The target was integration host factor subunit alpha, part of a bacterial DNA-bending protein: MAKLTKRDIVVAISNQTGMVQHQVFDVVQRTLDKITDSLANNIPVELRNFGVFQPRLTKPRVGRNPNQPGSSFVIPPRATVKFKAGKIMRQRVEKLSRELKEAAERRTKTETAAPNGE

The starting design was a 63-residue minibinder: SSEQEERYFERLVEFFIKNDQNEEAAILFATVLVEVGAQNGVPIEVEAEYEGETSELTIDFSQ

The predicted pose of the binder on its target:
Amino acid sequence: MAKLTKRDIVVAISNQTGMVQHQVFDVVQRTLDKITDSLANNIPVELRNFGVFQPRLTKPRVGRNPNQPGSSFVIPPRATVKFKAGKIMRQRVEKLSRELKEAAERRTKTETAAPNGE
Amino acid sequence: SSEQEERYFERLVEFFIKNDQNEEAAILFATVLVEVGAQNGVPIEVEAEYEGETSELTIDFSQ
């Protein structure tokens, strides 16, 4: 399965909105950086309909040495991030895409369709 | 690494499809989570709920 890269996202948004690719890239990268910075400062990030990132510190745990069965040791706390997935509404996105296409078609000249209107 | 990102991406896409996400959504989730995980350098415990069941997948770029 082909990986969707940050660049692929930028190109897609640029095509959908008409924004120049470097403007889209800047917004996308700043969004990712903001998520990173917030989590590094122990601040949850909530993106409605996408998901929630929650910074966490794991509890100490008992671990075992596989080379020495029957022994144990304490695993110290460490930082993690929990992500709870939301539900993305595909049907809403498809409706919006259709509405944008119909609006572009209405920009054509009045009674006779202009070639660059479609 | 690039190989590690690709392996986690594939596992995440499969994870989300099994949890009632369409392919486009699964790809988007996987892309964002790999990017955030690689950038943060801490483990991300990915949780999804479907039909009252909770599933979990952890990605960890510190290993």

The site combined the target's N-terminal tail, a helix bearing Leu32, Ile35 and Thr36, and strands displaying Phe50, Phe53 and Phe83. The binder laid its second helix across this largely hydrophobic surface and paired its first strand with the target's backbone from Val81 to Ala85. All structures and binding outcomes here came from computation; none was measured.

The first candidate carried F29R, in the binder's second helix, where Phe29 nestled against the target's Phe50, Phe83, Ala85 and Ile88. The calculation strongly disfavored it, and no reliable pose emerged. In this design, trading aromatic packing for a charge near hydrophobic groups probably cost more than the remaining interface could offset.

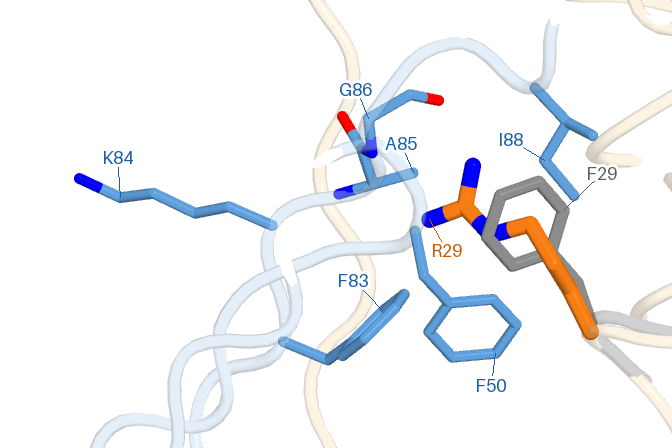
F29R overlaid on the earlier pose, with the old side chain gray, the new one orange, and target residues including Phe50, Phe83 and Ile88 blue. Dashes in these pictures mark polar contacts in a single prediction; the text counts only contacts that most of the models share.

Further along that helix, V36K replaced a valine that touched the target's Ile35 and Phe53. The predicted effect was strongly negative. The model could not place this binder with confidence, plausibly because a long, charged lysine suited this nonpolar spot poorly.

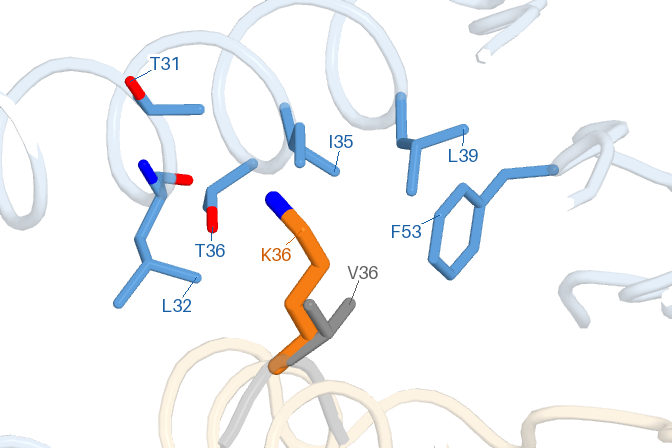
V36K overlaid on the earlier pose, near target Ile35, Thr36 and Phe53.

P43W altered the loop leading into the binder's first strand. Pro43 rested on the target's Thr80 and made a backbone hydrogen bond with its Val81. This candidate was less likely to bind, by the model. Its pose was uncertain, so crowding by the bulky indole was only a possible explanation.

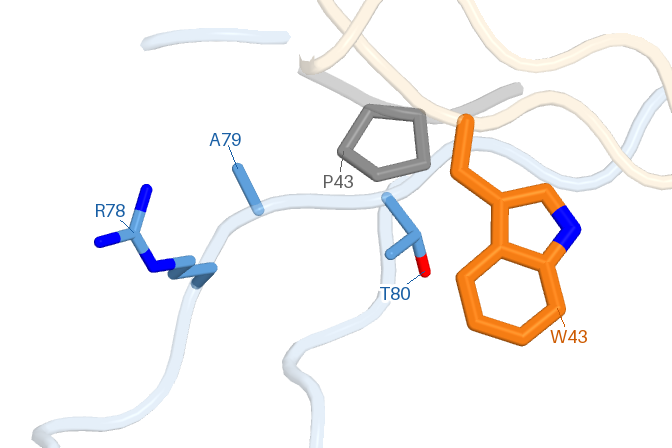
P43W beside target Arg78, Ala79 and Thr80.

In the strand itself, E45W replaced a glutamate that formed a salt bridge with the target's Arg56 and backbone hydrogen bonds with its Val81 and Phe83. The edit was predicted to be deleterious. No dependable contacts could be assigned, but a large ring may have been hard to accommodate beside the paired strands.

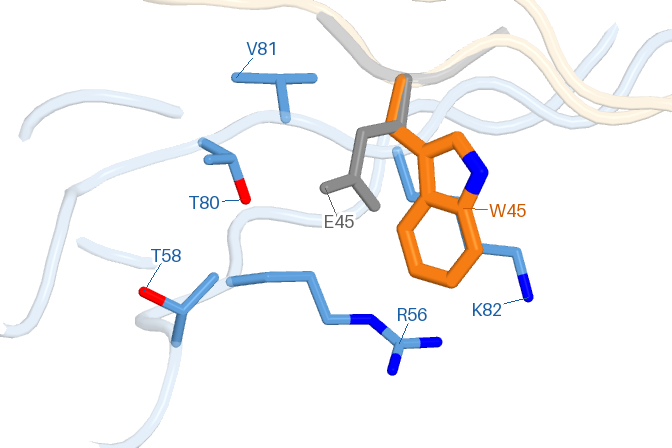
E45W with target Arg56, Thr80 and Lys82.

Q21L changed a binder loop, where Gln21 hydrogen-bonded to the backbone of the target's Gly86. The calculation disfavored it, leaving the starting sequence as the working design. The pose was unresolved, though a leucine side chain could not have supplied that hydrogen bond, which may explain the loss.

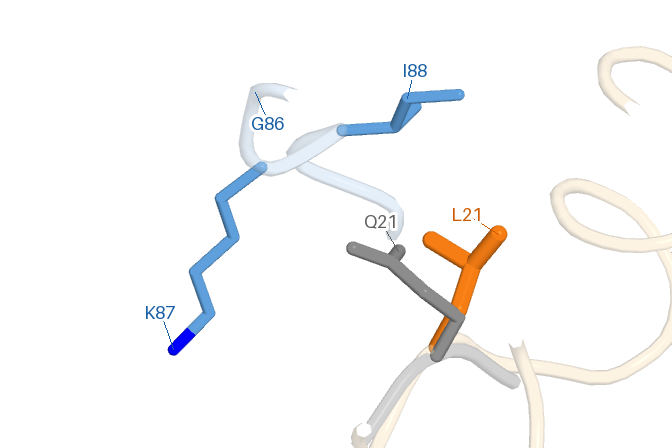
Q21L overlaid on the earlier pose, by target Gly86, Lys87 and Ile88.

Near the end of the binder's second helix, N40L replaced an asparagine that touched and hydrogen-bonded to the target's Thr36. The predicted effect was positive, and the edit entered the working design. Leu40 kept contact with Thr36 and reached the target's Leu39 and Ala40, while the binder's Gln39 also settled against Thr36. The broader nonpolar contact apparently outweighed the lost hydrogen bond.

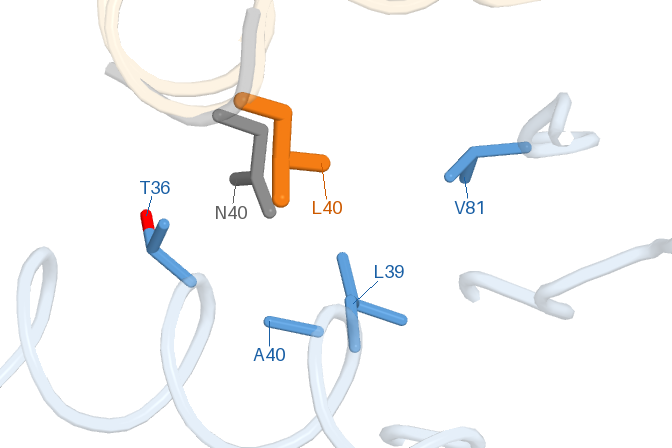
N40L among target Thr36, Leu39 and Ala40.

The next candidate carried E49T in the binder's first strand, where Glu49 formed a salt bridge with the target's Lys87. It was predicted to be neutral and was not kept. Thr49 found no lasting partner, suggesting that the ion pair contributed little, as is common when water competes for both charges.

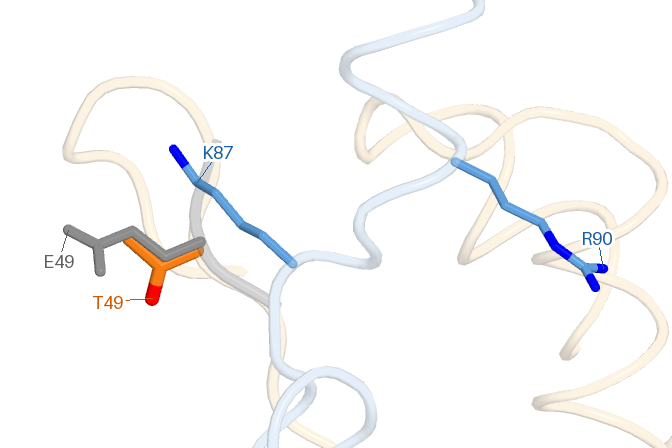
E49T near target Lys87 and Arg90.

E45Q removed the charge from the binder's Glu45, which paired with the target's Arg56. The calculation showed no real preference, so glutamate stayed. Gln45 lost the salt bridge but held the backbone bonds to the target's Val81 and Phe83, while the binder's Glu47 lost its packing against the target's Lys84. Strand pairing seemed to matter more here than charge.

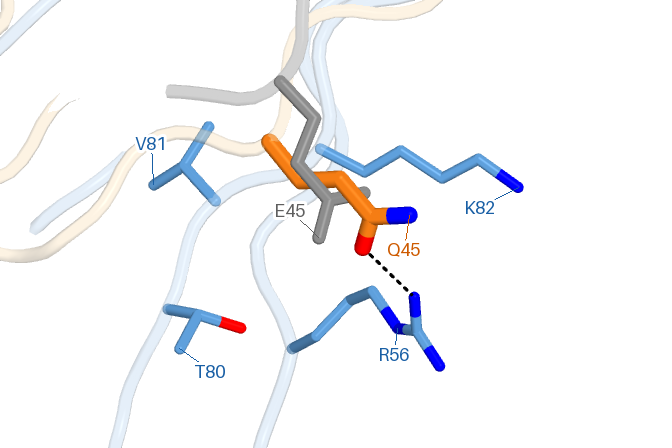
E45Q with target Arg56, Val81 and Lys82.

Early in the binder's second helix, I27K replaced an isoleucine that leaned on the target's Leu4. The calculation strongly favored this candidate, and it became the working design. Lys27 lay against the target's Met1 and Leu4 and hydrogen-bonded to the backbone of its Ala2. Lysine probably suited the tail because its hydrocarbon stem could pack while its amino group reached an exposed carbonyl.

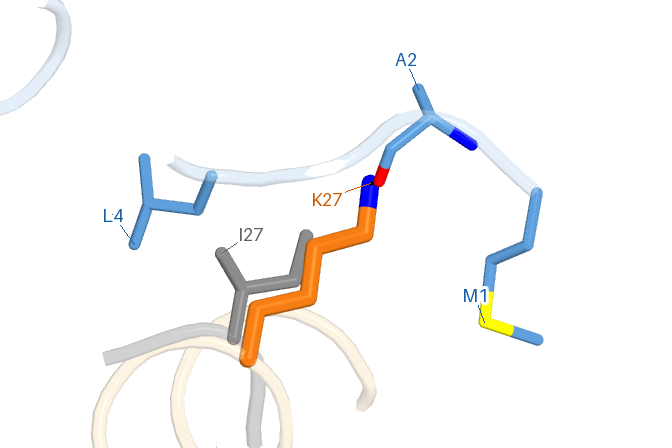
I27K beside target Met1, Ala2 and Leu4.

P43E revisited the binder's loop proline, still lying against the target's Thr80. The predicted effect was negligible, and proline was retained. Glu43 preserved that contact and the backbone bond to the target's Val81, and the binder's Glu45 gained packing against the target's Lys82. The proline ring thus appeared dispensable, pointing to bulk as tryptophan's problem.

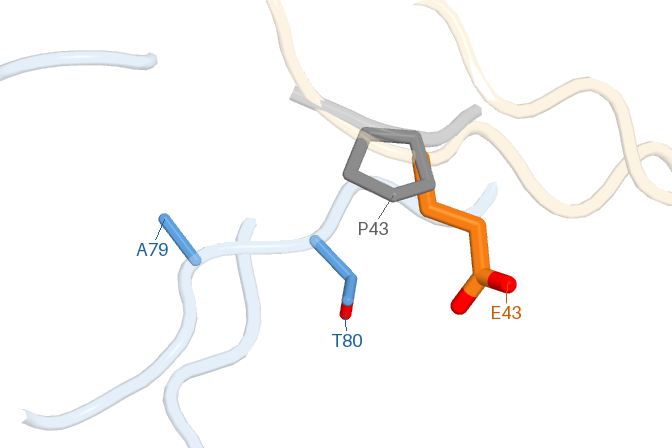
P43E next to target Ala79 and Thr80.

T31S trimmed a methyl group from the binder's second helix, where Thr31 hydrogen-bonded to the backbone of the target's Leu4 and touched its Ile9. The edit was predicted to be neutral and was set aside. Ser31 kept the hydrogen bond and packed against Leu4 instead of Ile9, and a salt bridge appeared between the binder's Glu5 and the target's Lys3. These small changes may have balanced out.

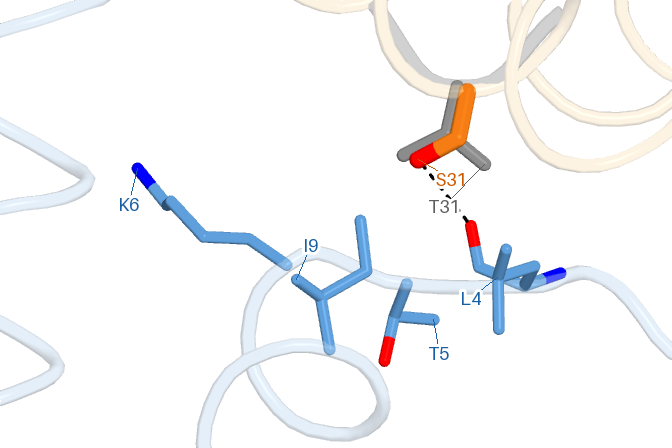
T31S among target Leu4, Thr5, Lys6 and Ile9.

E49T then came up again, now alongside Lys27, with the binder's Glu49 still paired to the target's Lys87. The candidate was about as likely to bind as the working design, by the model, and was not adopted. Threonine again made no persistent contact, reinforcing the inference that this salt bridge was optional.

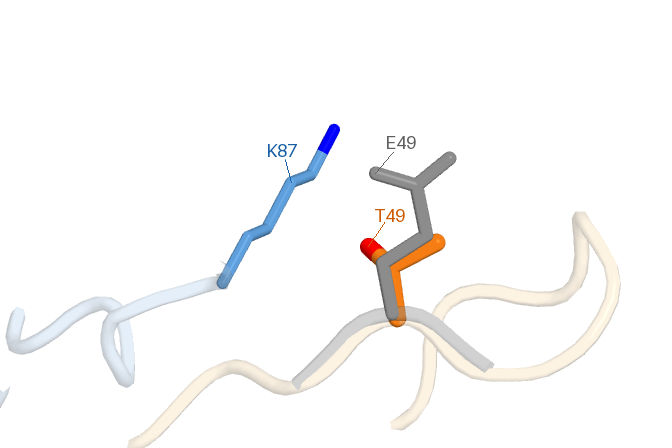
E49T with target Lys87.

E45L put a hydrophobic residue in the binder's strand, where Glu45 at this stage showed only its backbone bonds to the target's Val81 and Phe83. Predicted binding was essentially unchanged, and glutamate remained. Leu45 made the same bonds. With glutamine and leucine both tolerated, tryptophan's penalty more likely reflected size or shape than lost charge.

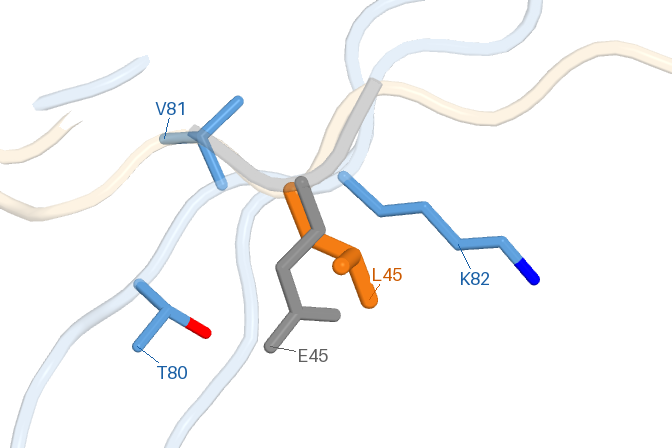
E45L beside target Thr80, Val81 and Lys82.

The next candidate combined two edits in the binder's second helix, F29R/T31F. Phe29 sat against the target's Phe50, Phe83 and Ala85, while Thr31 bonded to the backbone of the target's Leu4 and touched its Ile9. The pair was predicted to be beneficial, and both edits were carried forward.

Arg29 packed against the target's Phe50 and hydrogen-bonded to the backbone of that residue and of Gly86. Phe31 gave up its predecessor's hydrogen bond but spread across the target's Leu4, Thr5, Lys6, Ile9 and Leu32. The binder's Glu5 also gained a salt bridge to the target's Lys3, and the binder's Ile44 met the target's Val81. Added aromatic packing may have supported a pose in which arginine could satisfy its polar groups. However, N40L and I27K had also arrived since F29R was tried alone, so neither new edit could be credited separately.

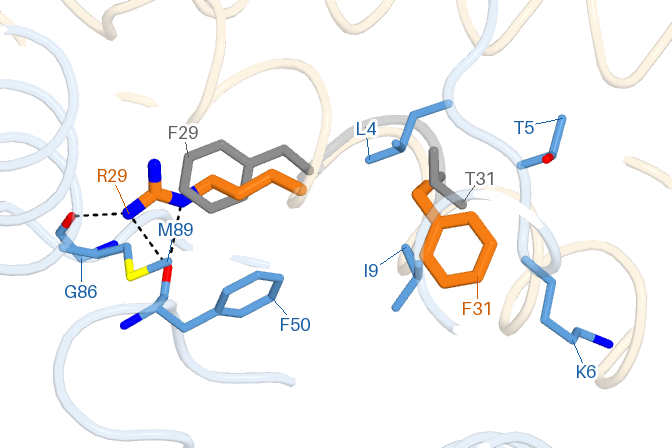
F29R/T31F with target Leu4, Lys6, Ile9, Phe50 and Gly86.

Q39K changed a glutamine in the binder's second helix that hydrogen-bonded to the target's Asp33 and Thr36 and rested on the latter. The calculation neither favored nor disfavored it, and the working design stood. Lys39 formed a salt bridge with Asp33 and still touched Thr36, apparently exchanging one polar arrangement for another of similar worth.

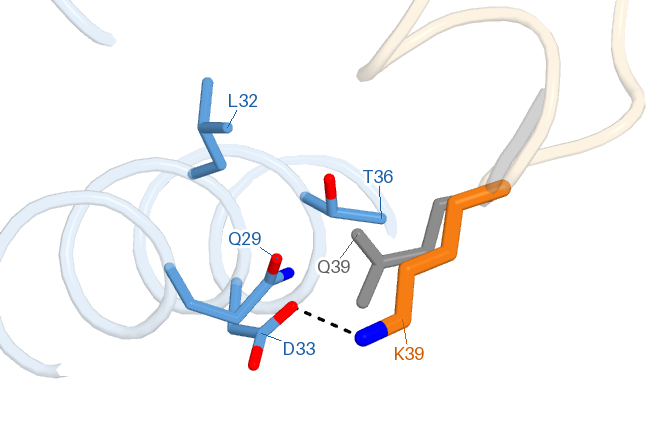
Q39K near target Asp33 and Thr36.

Q21Y/P43S altered two binder loops. Gln21 by now only grazed the target's Ala85, Gly86 and Arg90, while Pro43 retained its contacts with the target's Thr80 and Val81. The combination was predicted to be neutral and was not kept. Tyr21 hydrogen-bonded to the Gly86 backbone and lay against the target's Gly86 and Lys87, whereas Ser43 held the Val81 backbone bond but lost Thr80. Contacts shifted elsewhere too, with the binder's Val36 moving from the target's Ile35 to its Thr36 and Phe53. Gains and losses may have cancelled, or neither edit may have mattered much.

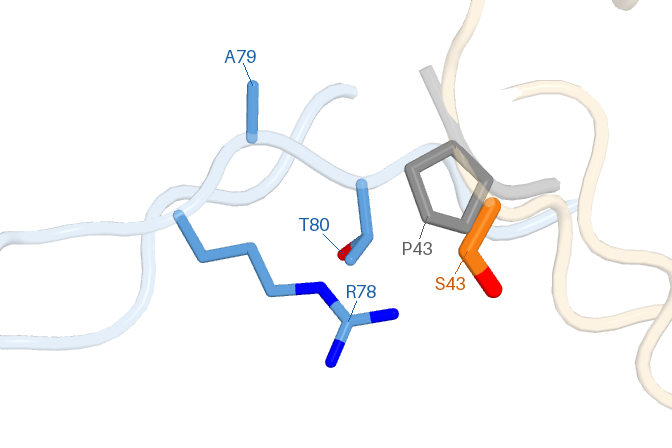
P43S beside target Arg78, Ala79 and Thr80.

A25G removed a methyl group from the binder's second helix, where Ala25 no longer had a consistent target contact. The predicted effect was negligible, and alanine stayed. Gly25 likewise had no stable partner, although the binder's Arg29 gained a hydrogen bond to the backbone of the target's Asn49. Glycine tends to destabilize helices, but no net cost was evident here.

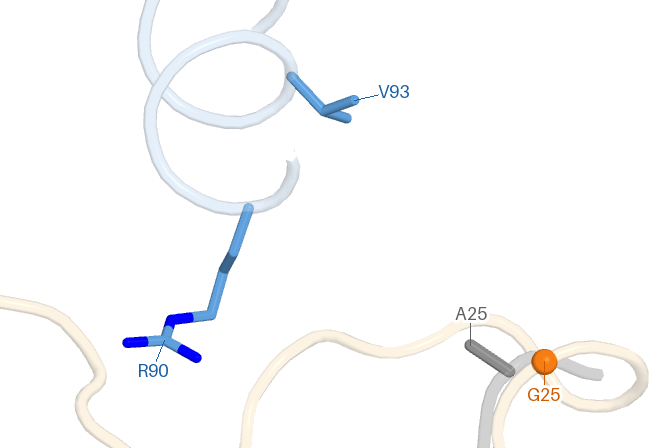
A25G with target Arg90 and Val93.

The best design overall carried I27K/F29R/T31F/N40L and was far more likely to bind than the start, by the model, with a confidently predicted interface: SSEQEERYFERLVEFFIKNDQNEEAAKLRAFVLVEVGAQLGVPIEVEAEYEGETSELTIDFSQ

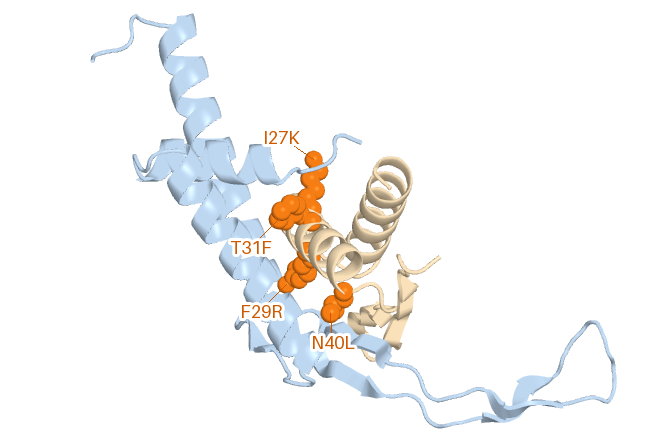
The whole final complex, with the target pale blue, the binder pale orange, and side chains that differ from the start as orange spheres.

Taken together, the predictions favored a binder whose second helix covered the target's hydrophobic surface with Leu28, Val32, Leu33 and Val36, extended by a nonpolar Leu40. Toward the target's tail, they favored lysine at binder position 27, offering a packing stem and a polar tip. They also favored aromatic Phe31 together with backbone-bonding Arg29, a pairing supported only with Lys27 and Leu40 already present. Alongside the helix, binder positions 43, 45 and 47 supplied backbone hydrogen bonds to the target's strand, and positions 43 and 45 accepted several small or medium side chains.

The predictions disfavored lysine at binder position 36, tryptophan at 43 or 45, leucine at 21, and arginine at 29 as a lone edit to the starting design. Removing the binder's salt bridges at 45 or 49, or adding one at 39, made little computed difference. The favored designs instead combined broad side-chain packing with hydrogen bonds to the target's backbone.